# Minibinder substitutions against an Acidobacteriota nucleotidyltransferase domain-containing protein

The starting design was a 64-residue, three-helix minibinder set against a nucleotidyltransferase domain-containing protein from Acidobacteriota. All structures and binding effects here were computed rather than measured, and may be mistaken.

Target: MPAETYEKIVALCRKYRIRELSLFGSRVRGDFNDASDYDFLVDFFPDARIGLFEFSGIQIELQDMLGHRVDLVPKIGLKPIIKNRVLSEAKIIYEG

Starting design: MTRRERIIELAKEHAREIYELLKNGRPEESPLALDDLRERGLDPNDPDDIEAFIRELERIEAAQ

Modelled complex:
């Protein structure tokens, strides 16, 4: 990940009180193409009080930074059937 | 579309997903939307309140 893009992601995480941001899915496994989405797993500090507007804002900012569609998934919203797989492949890119 | 319009559209999409989960009798498994709805006095576990929130977002978008 380019250093300039990473610096923007760090600033975004601080602004929205993100505790942990991880990349998972095809971009981590290497089975992606130029059109592939980015899949992020996000965990917020308990006092962040994130609503739909703020969550959607984070998602749009990431899309603008990366030039691709972004799926943003809250860690506590992982469905049990996929949780073990996602957590096992996830690569942490930011810890607050 | 402006960035704000894109954010509103995405927020409506997330709210519709919550609405469908609640309408289908499946307990909410997503933690999102609680503060937005609470600030408006809406219950994120009530499908009528989720629908009201979606209509409010549509009204904000139409006022752009």
């Amino acid at each position: 990940m380019p250093a300039e893009t990473y610096e923007k992601i760090v600033a975004l995480c601080r602004k929205y009180r993100i505790r942990e941001l991880s990349l998972f899915g095809s971009r981590v496994r290497g089975d992606f193409n130029d059109a592939s989405d980015y899949d992020f797993l996000v965990d917020f500090f308990p006092d962040a009080r994130i609503g739909l507007f703020e969550f959607s804002g984070i998602q749009i900012e990431l899309q603008d930074m990366l030039g691709h569609r972004v799926d943003l998934v809250p860690k506590i919203g992982l469905k049990p059937i996929i949780k073990n797989r996602v957590l096992s492949e996830a690569k942490i890119i930011y810890e607050g | 579309m402006t960035r704000r319009e894109r954010i509103i559209e995405l927020a409506k999409e997330h709210a519709r997903e919550i609405y469908e989960l609640l309408k289908n009798g499946r307990p909410e498994e997503s933690p999102l939307a609680l503060d937005d709805l609470r600030e408006r006095g809406l219950d994120p576990n009530d499908p009528d309140d989720i629908e009201a929130f979606i209509r409010e977002l549509e009204r904000i978008e139409a006022a752009q």

Binder helix 1 ran along the target helix spanning L52 to D64. Helix 2 reached target R49, L52, F55 and P74, while helix 3 rested on target L52 and F53. Each mutant was compared with its parent, the best design up to that point. Substitutions are always in the binder, and the residues named as their contacts belong to the target.

## Helix 2 and the surface around target P74

Mutant 1 combined P31->A, D35->F and R40->N. P31 had rested on P74, D35 had formed a salt bridge with R49, and R40 had grazed F53. Our model suggested that the set greatly enhanced recognition of the target, and it became the parent. The binder shifted: F35 lay against F44, I50 and P74, A31 met P74, G77 and L78, and N40 made no lasting contact. Binder L34, R38 and E39 also gained contacts. Covering a hydrophobic patch with an aromatic ring plausibly outweighed the lost salt bridge, though no substitution was tested alone.

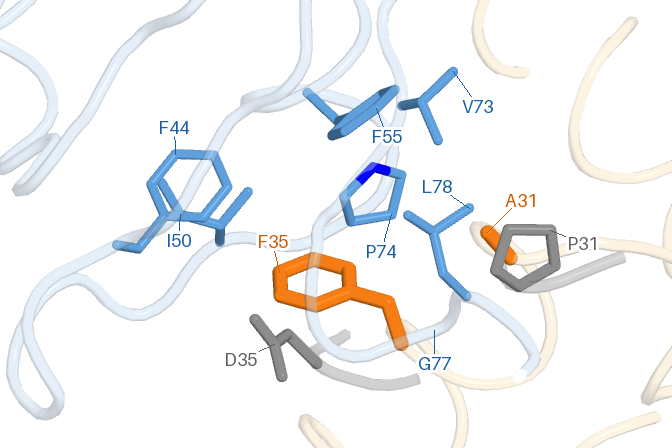
D35->F and P31->A near target F44, I50 and P74, with the old binder laid onto the new pose (old side chains gray, new ones orange, target residues blue). The close-ups each come from a single predicted structure, whose polar contacts are dashed; the text goes by what most predictions agree on, which may be fewer bonds.

Mutant 2 carried R3->H and A31->T. R3 had paired with D64, and A31 had fitted against P74, G77 and L78. Predicted binding was greatly impaired. H3 hardly reached D64, and T31 kept only G77. Histidine is probably too short and too weakly charged to replace arginine, and branched threonine may have fitted poorly.

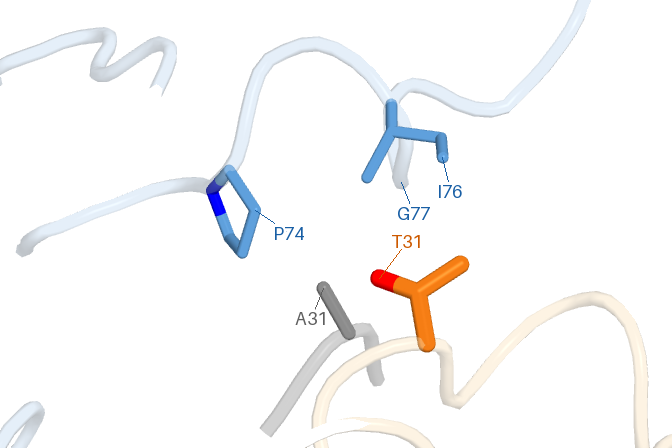
A31->T near target P74, I76 and G77, with the old binder laid onto the new pose.

Mutant 3 carried R3->L, L34->R and E39->Q. The old residues had contacted D64, G77 and the I50 backbone, respectively. The modelled complex bound less tightly than the parent. R34 gained a hydrogen bond to the G77 backbone, but L3 lost the salt bridge and Q39 the I50 hydrogen bond, apparently a poor trade.

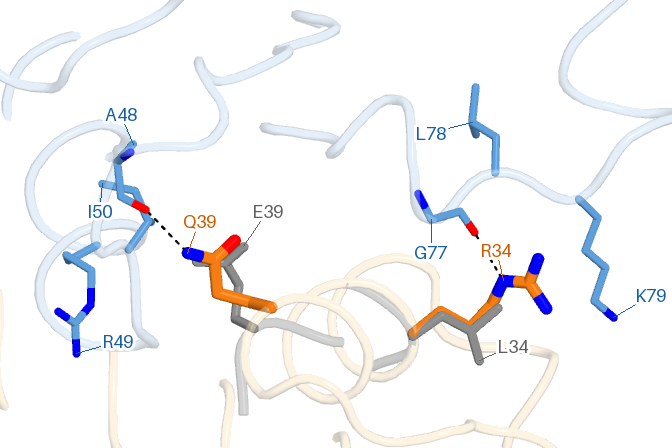
L34->R and E39->Q near target R49, I50 and G77.

Mutant 4 carried R3->E, L32->S and F35->E. R3 had paired with D64, L32 had covered L52 and F55, and F35 had covered F44, I50 and P74. The set was flagged for a possible large loss of predicted affinity. The binder could not be placed reliably. Charge repulsion at target D64 and the removal of two hydrophobic side chains were plausible causes.

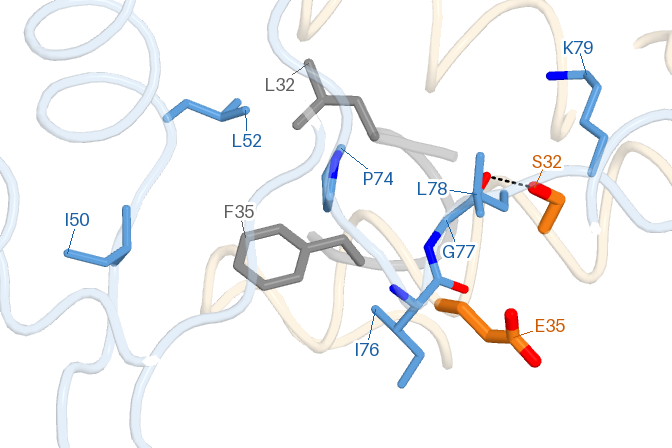
F35->E and L32->S with target I50, L52 and P74.

Mutant 5 carried A31->G and I60->V. A31 had met P74, G77 and L78, while binder I60 had touched target L52 and F53. The pair was predicted to be strongly detrimental to binding. G31 only skimmed the surface, and V60 lost L52, suggesting that the smaller residues left gaps.

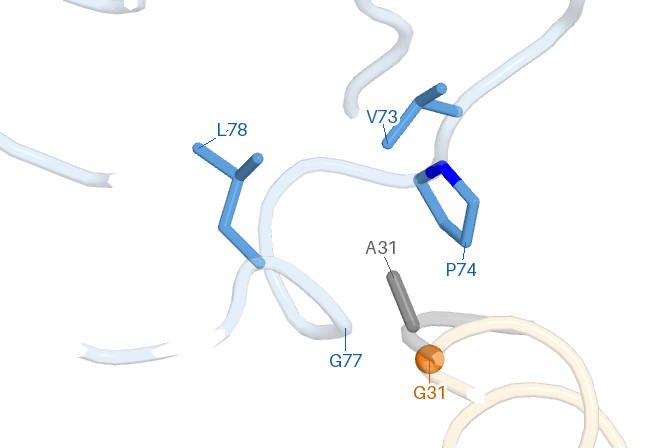
A31->G near target V73, P74, G77 and L78.

Mutant 6 carried L32->E and L34->M. L32 had lain against L52 and F55, and L34 against G77. Computed affinity fell sharply. E32 touched P74 instead, M34 had no stable partner, and binder F35 lost P74. A carboxylate was probably ill suited to the nonpolar surface that L32 had covered.

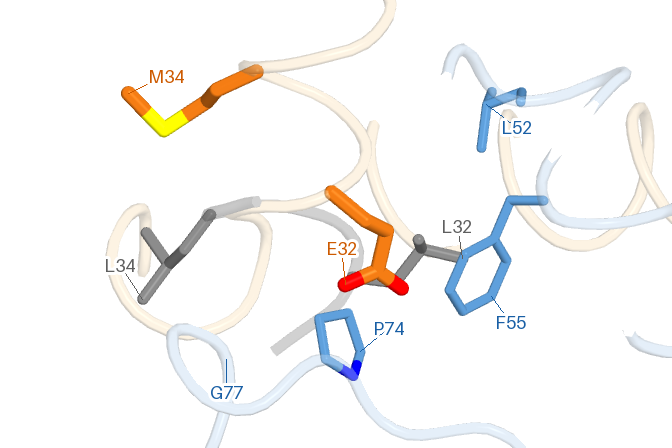
L32->E and L34->M near target L52, F55, P74 and G77.

Mutant 7 carried I8->H, L34->F and R38->H. I8 had grazed F53, L34 had touched G77, and R38 had rested on I76. The model suggested that these greatly hindered recognition. H8 met F53, F34 spread over P74, I76 and G77, and H38 turned to R49. However, binder H14, A31 and E39 each lost a contact, so the new rings may have disturbed the wider fit.

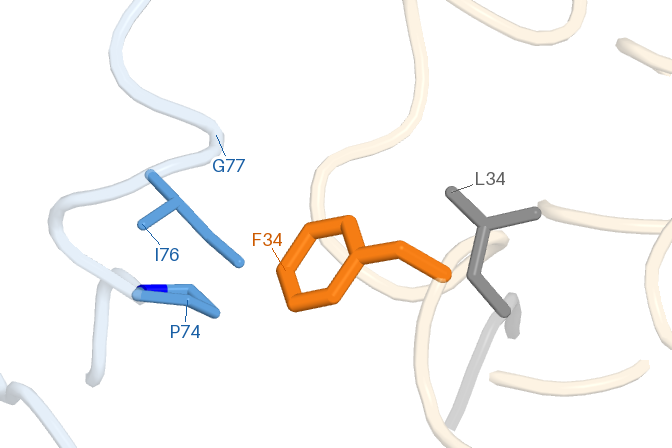
L34->F near target P74, I76 and G77, with the old binder laid onto the new pose.

Mutant 8 carried E29->F and F35->Y. E29 had brushed K79, and F35 had covered F44, I50 and P74. Modelled binding was severely impaired. F29 found no steady partner, Y35 only grazed R49 and I50, and binder A31 left P74 and G77. The hydrophobic patch may not have accommodated tyrosine's hydroxyl.

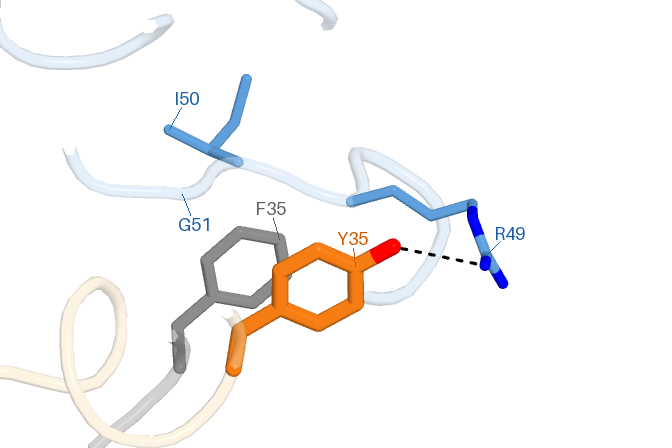
F35->Y near target R49, I50 and G51, with the old binder laid onto the new pose.

## The target helix from L52 to D64 and its flanks

Mutant 9 carried I7->V, I18->L and L57->V. I7 had touched S56, G57 and I60, while I18 and, faintly, L57 had touched L52. The complex was predicted to bind far less tightly than the parent. V7 kept its partners, but binder positions 14, 18 and 57 all lost L52. Packing around that leucine seemed sensitive even to conservative changes in shape.

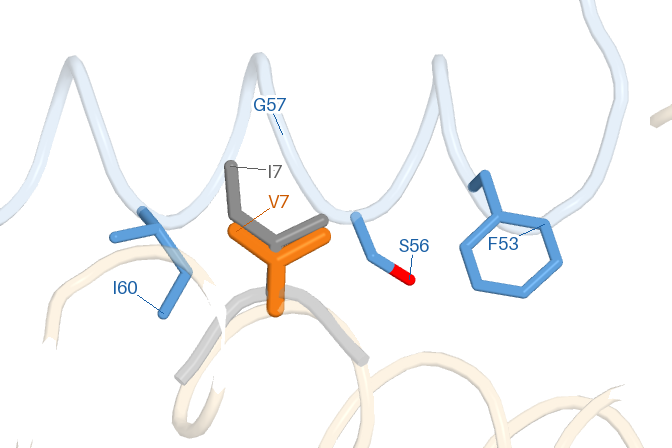
I7->V near target F53, S56, G57 and I60.

Mutant 10 carried L32->M and R38->M. L32 had covered L52 and F55, and R38 had leaned on I76. The prediction flagged a possible large affinity loss. Neither methionine held a contact, the binder shifted, and A31 left its site. Hydrophobicity alone was apparently insufficient to keep helix 2 seated.

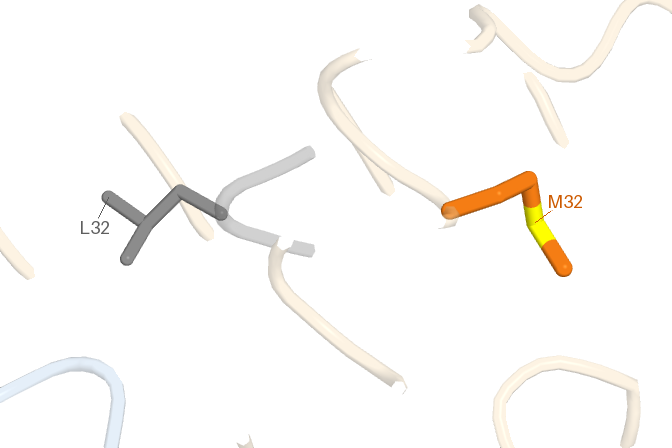
L32->M, with the old binder laid onto the new pose and no target residue close enough to draw.

Mutant 11 carried E28->M, D36->N and A63->L. E28 had brushed K79, D36 had touched L52, and A63 had touched F53. The set was expected to be highly detrimental to binding. M28 and L63 had no lasting contacts, N36 only skimmed I50 and G51, and binder E39 lost its hydrogen bond to I50. Several small losses may have added up.

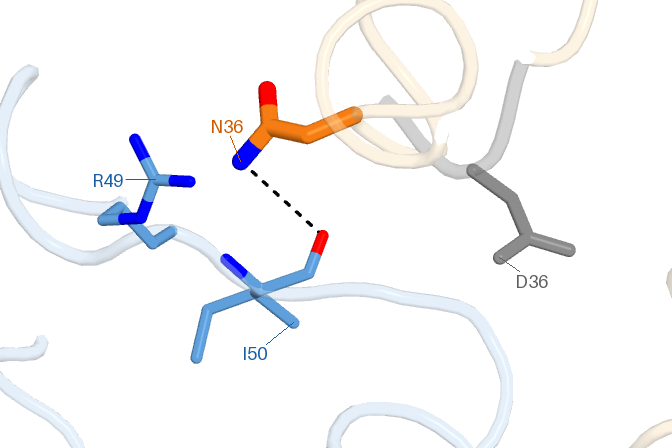
D36->N near target R49 and I50, with the old binder laid onto the new pose.

Mutant 12 carried R6->L and A15->L. R6 had lain on I60 and paired with D64, while A15 had grazed L52. Predicted affinity fell steeply, and no dependable placement emerged. Leucine cannot form the salt bridge at position 6, and its bulk may have crowded position 15.

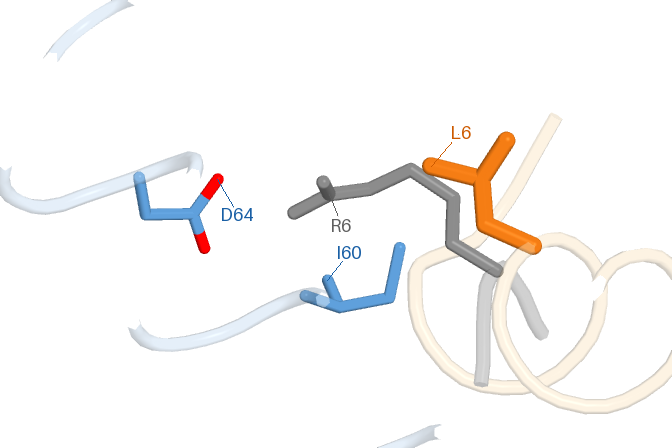
R6->L with target I60 and D64.

Mutant 13 carried A11->Q, F35->M and E39->W. A11 had sat against L52 and F53, its backbone hydrogen-bonded to S56. F35 had covered the F44 patch, and E39 had bonded to the I50 backbone. Our model suggested much poorer recognition. With no trustworthy arrangement to inspect, crowding at position 11 and loss of the ring at 35 remained conjectures.

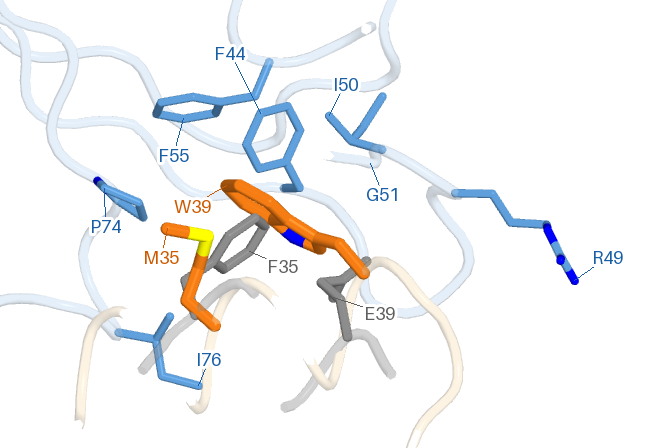
F35->M and E39->W with target F44, I50 and P74.

Mutant 14 carried R3->D, L10->W and E39->I. R3 had paired with D64, L10 had touched S56, Q59 and I60, and E39 had bonded to I50. Computed binding was greatly impaired, and the binder's position was uncertain. Aspartate may have repelled target D64 and tryptophan may have been too large, while isoleucine's side chain cannot form hydrogen bonds.

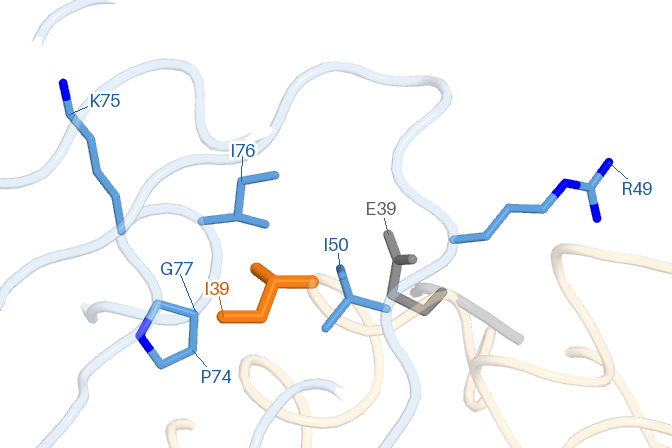
E39->I near target R49, I50 and I76, with the mutant laid onto the parent's pose.

## The target loops around I50 and K79

Mutant 15 carried A31->P and D36->Y. A31 had met P74, G77 and L78, and D36 had touched L52. The modelled complex bound about as tightly as the parent, which was retained. P31 kept alanine's partners and added V73, Y36 touched G51, and binder E39 lost its I50 hydrogen bond. Gains and losses may have cancelled.

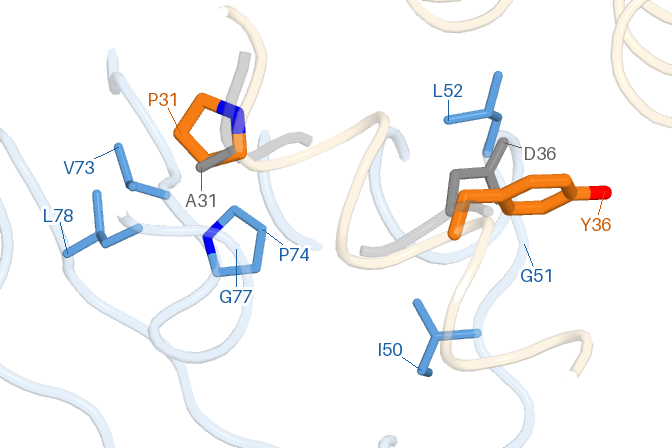
A31->P and D36->Y near target G51, V73, P74, G77 and L78.

Mutant 16 carried D36->Y, R38->K and E39->Q. The old residues had contacted L52, I76 and the I50 backbone, respectively. The set was flagged for a possible gain in predicted affinity and became the parent. Y36 lay along I50, G51 and L52 and hydrogen-bonded to their backbone, K38 added a bond to the I76 backbone, and Q39 kept the one to I50. These polar contacts plausibly helped together, since Y36 and Q39 had each appeared in other combinations without a gain.

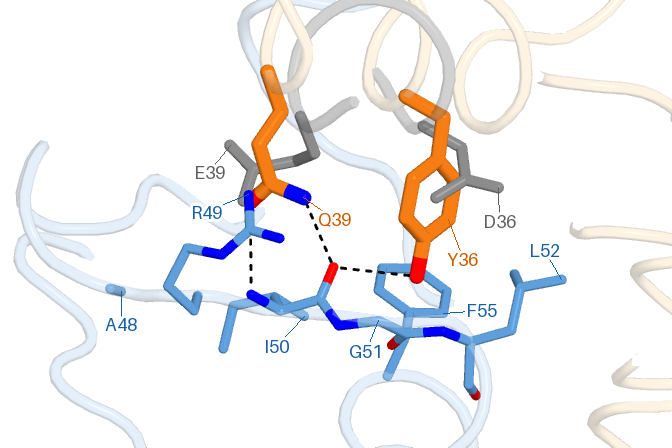
D36->Y and E39->Q near target R49, I50, G51 and L52.

Mutant 17 carried E29->D and E51->A. Neither glutamate had held a steady target contact in the parent. Predicted affinity rose, and both substitutions were kept. D29 formed a salt bridge with K79, A51 made no lasting contact, and binder Y36 lost its bonds to I50 and G51. The shorter acid may have placed its charge better, although an indirect effect of A51 could not be excluded.

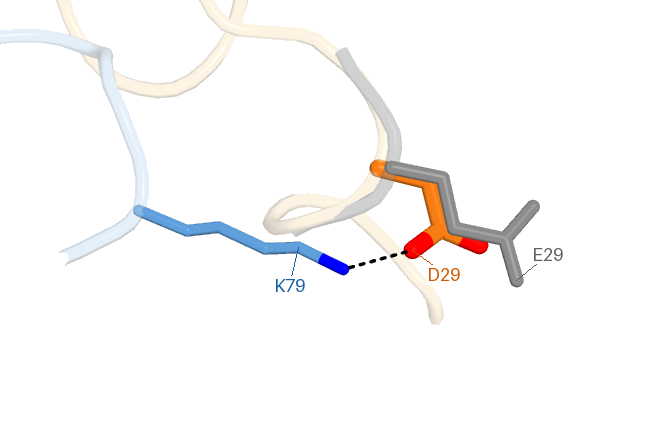
E29->D beside target K79.

## The whole interface

Mutant 17 was the best design overall, with a confidently modelled interface and far better predicted binding than the start. It carried P31->A, D35->F, R40->N, D36->Y, R38->K, E39->Q, E29->D and E51->A.

Final design: MTRRERIIELAKEHAREIYELLKNGRPEDSALALFYLKQNGLDPNDPDDIAAFIRELERIEAAQ

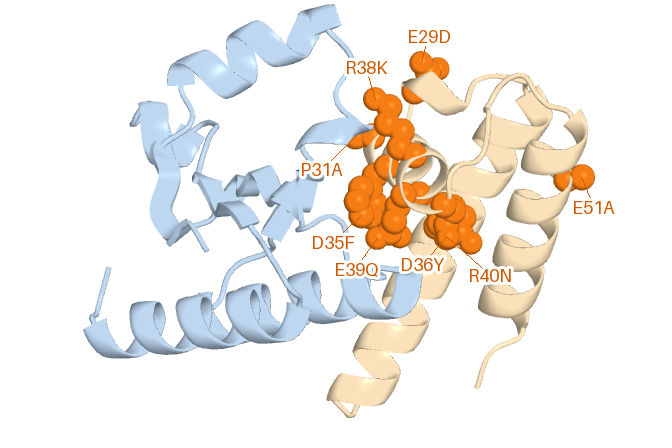
The final complex, with the target pale blue, the binder pale orange and side chains that differ from the start as orange spheres.

Because substitutions always came in groups, the preferences at single positions are inferences. On binder helix 1, the predictions favored arginines at 3 and 6 facing target D64, aliphatic I7 and L10 along the target helix, and a small A11. Binder H14, I18, L32 and I60 enclosed target L52.

On helix 2, they favored phenylalanine at 35 over target F44, I50 and P74, with alanine or proline at 31 and leucine at 32 and 34. At the rim, they favored binder K38 and Q39 bonding to the target backbone and D29 pairing with target K79. The role of binder Y36 was less clear, as its contacts did not persist.

The predictions disfavored mutants that removed the helix 1 arginines, put acids on the hydrophobic surface, replaced binder L32 or F35 even with similar residues, or added bulk at binder positions 10 and 11.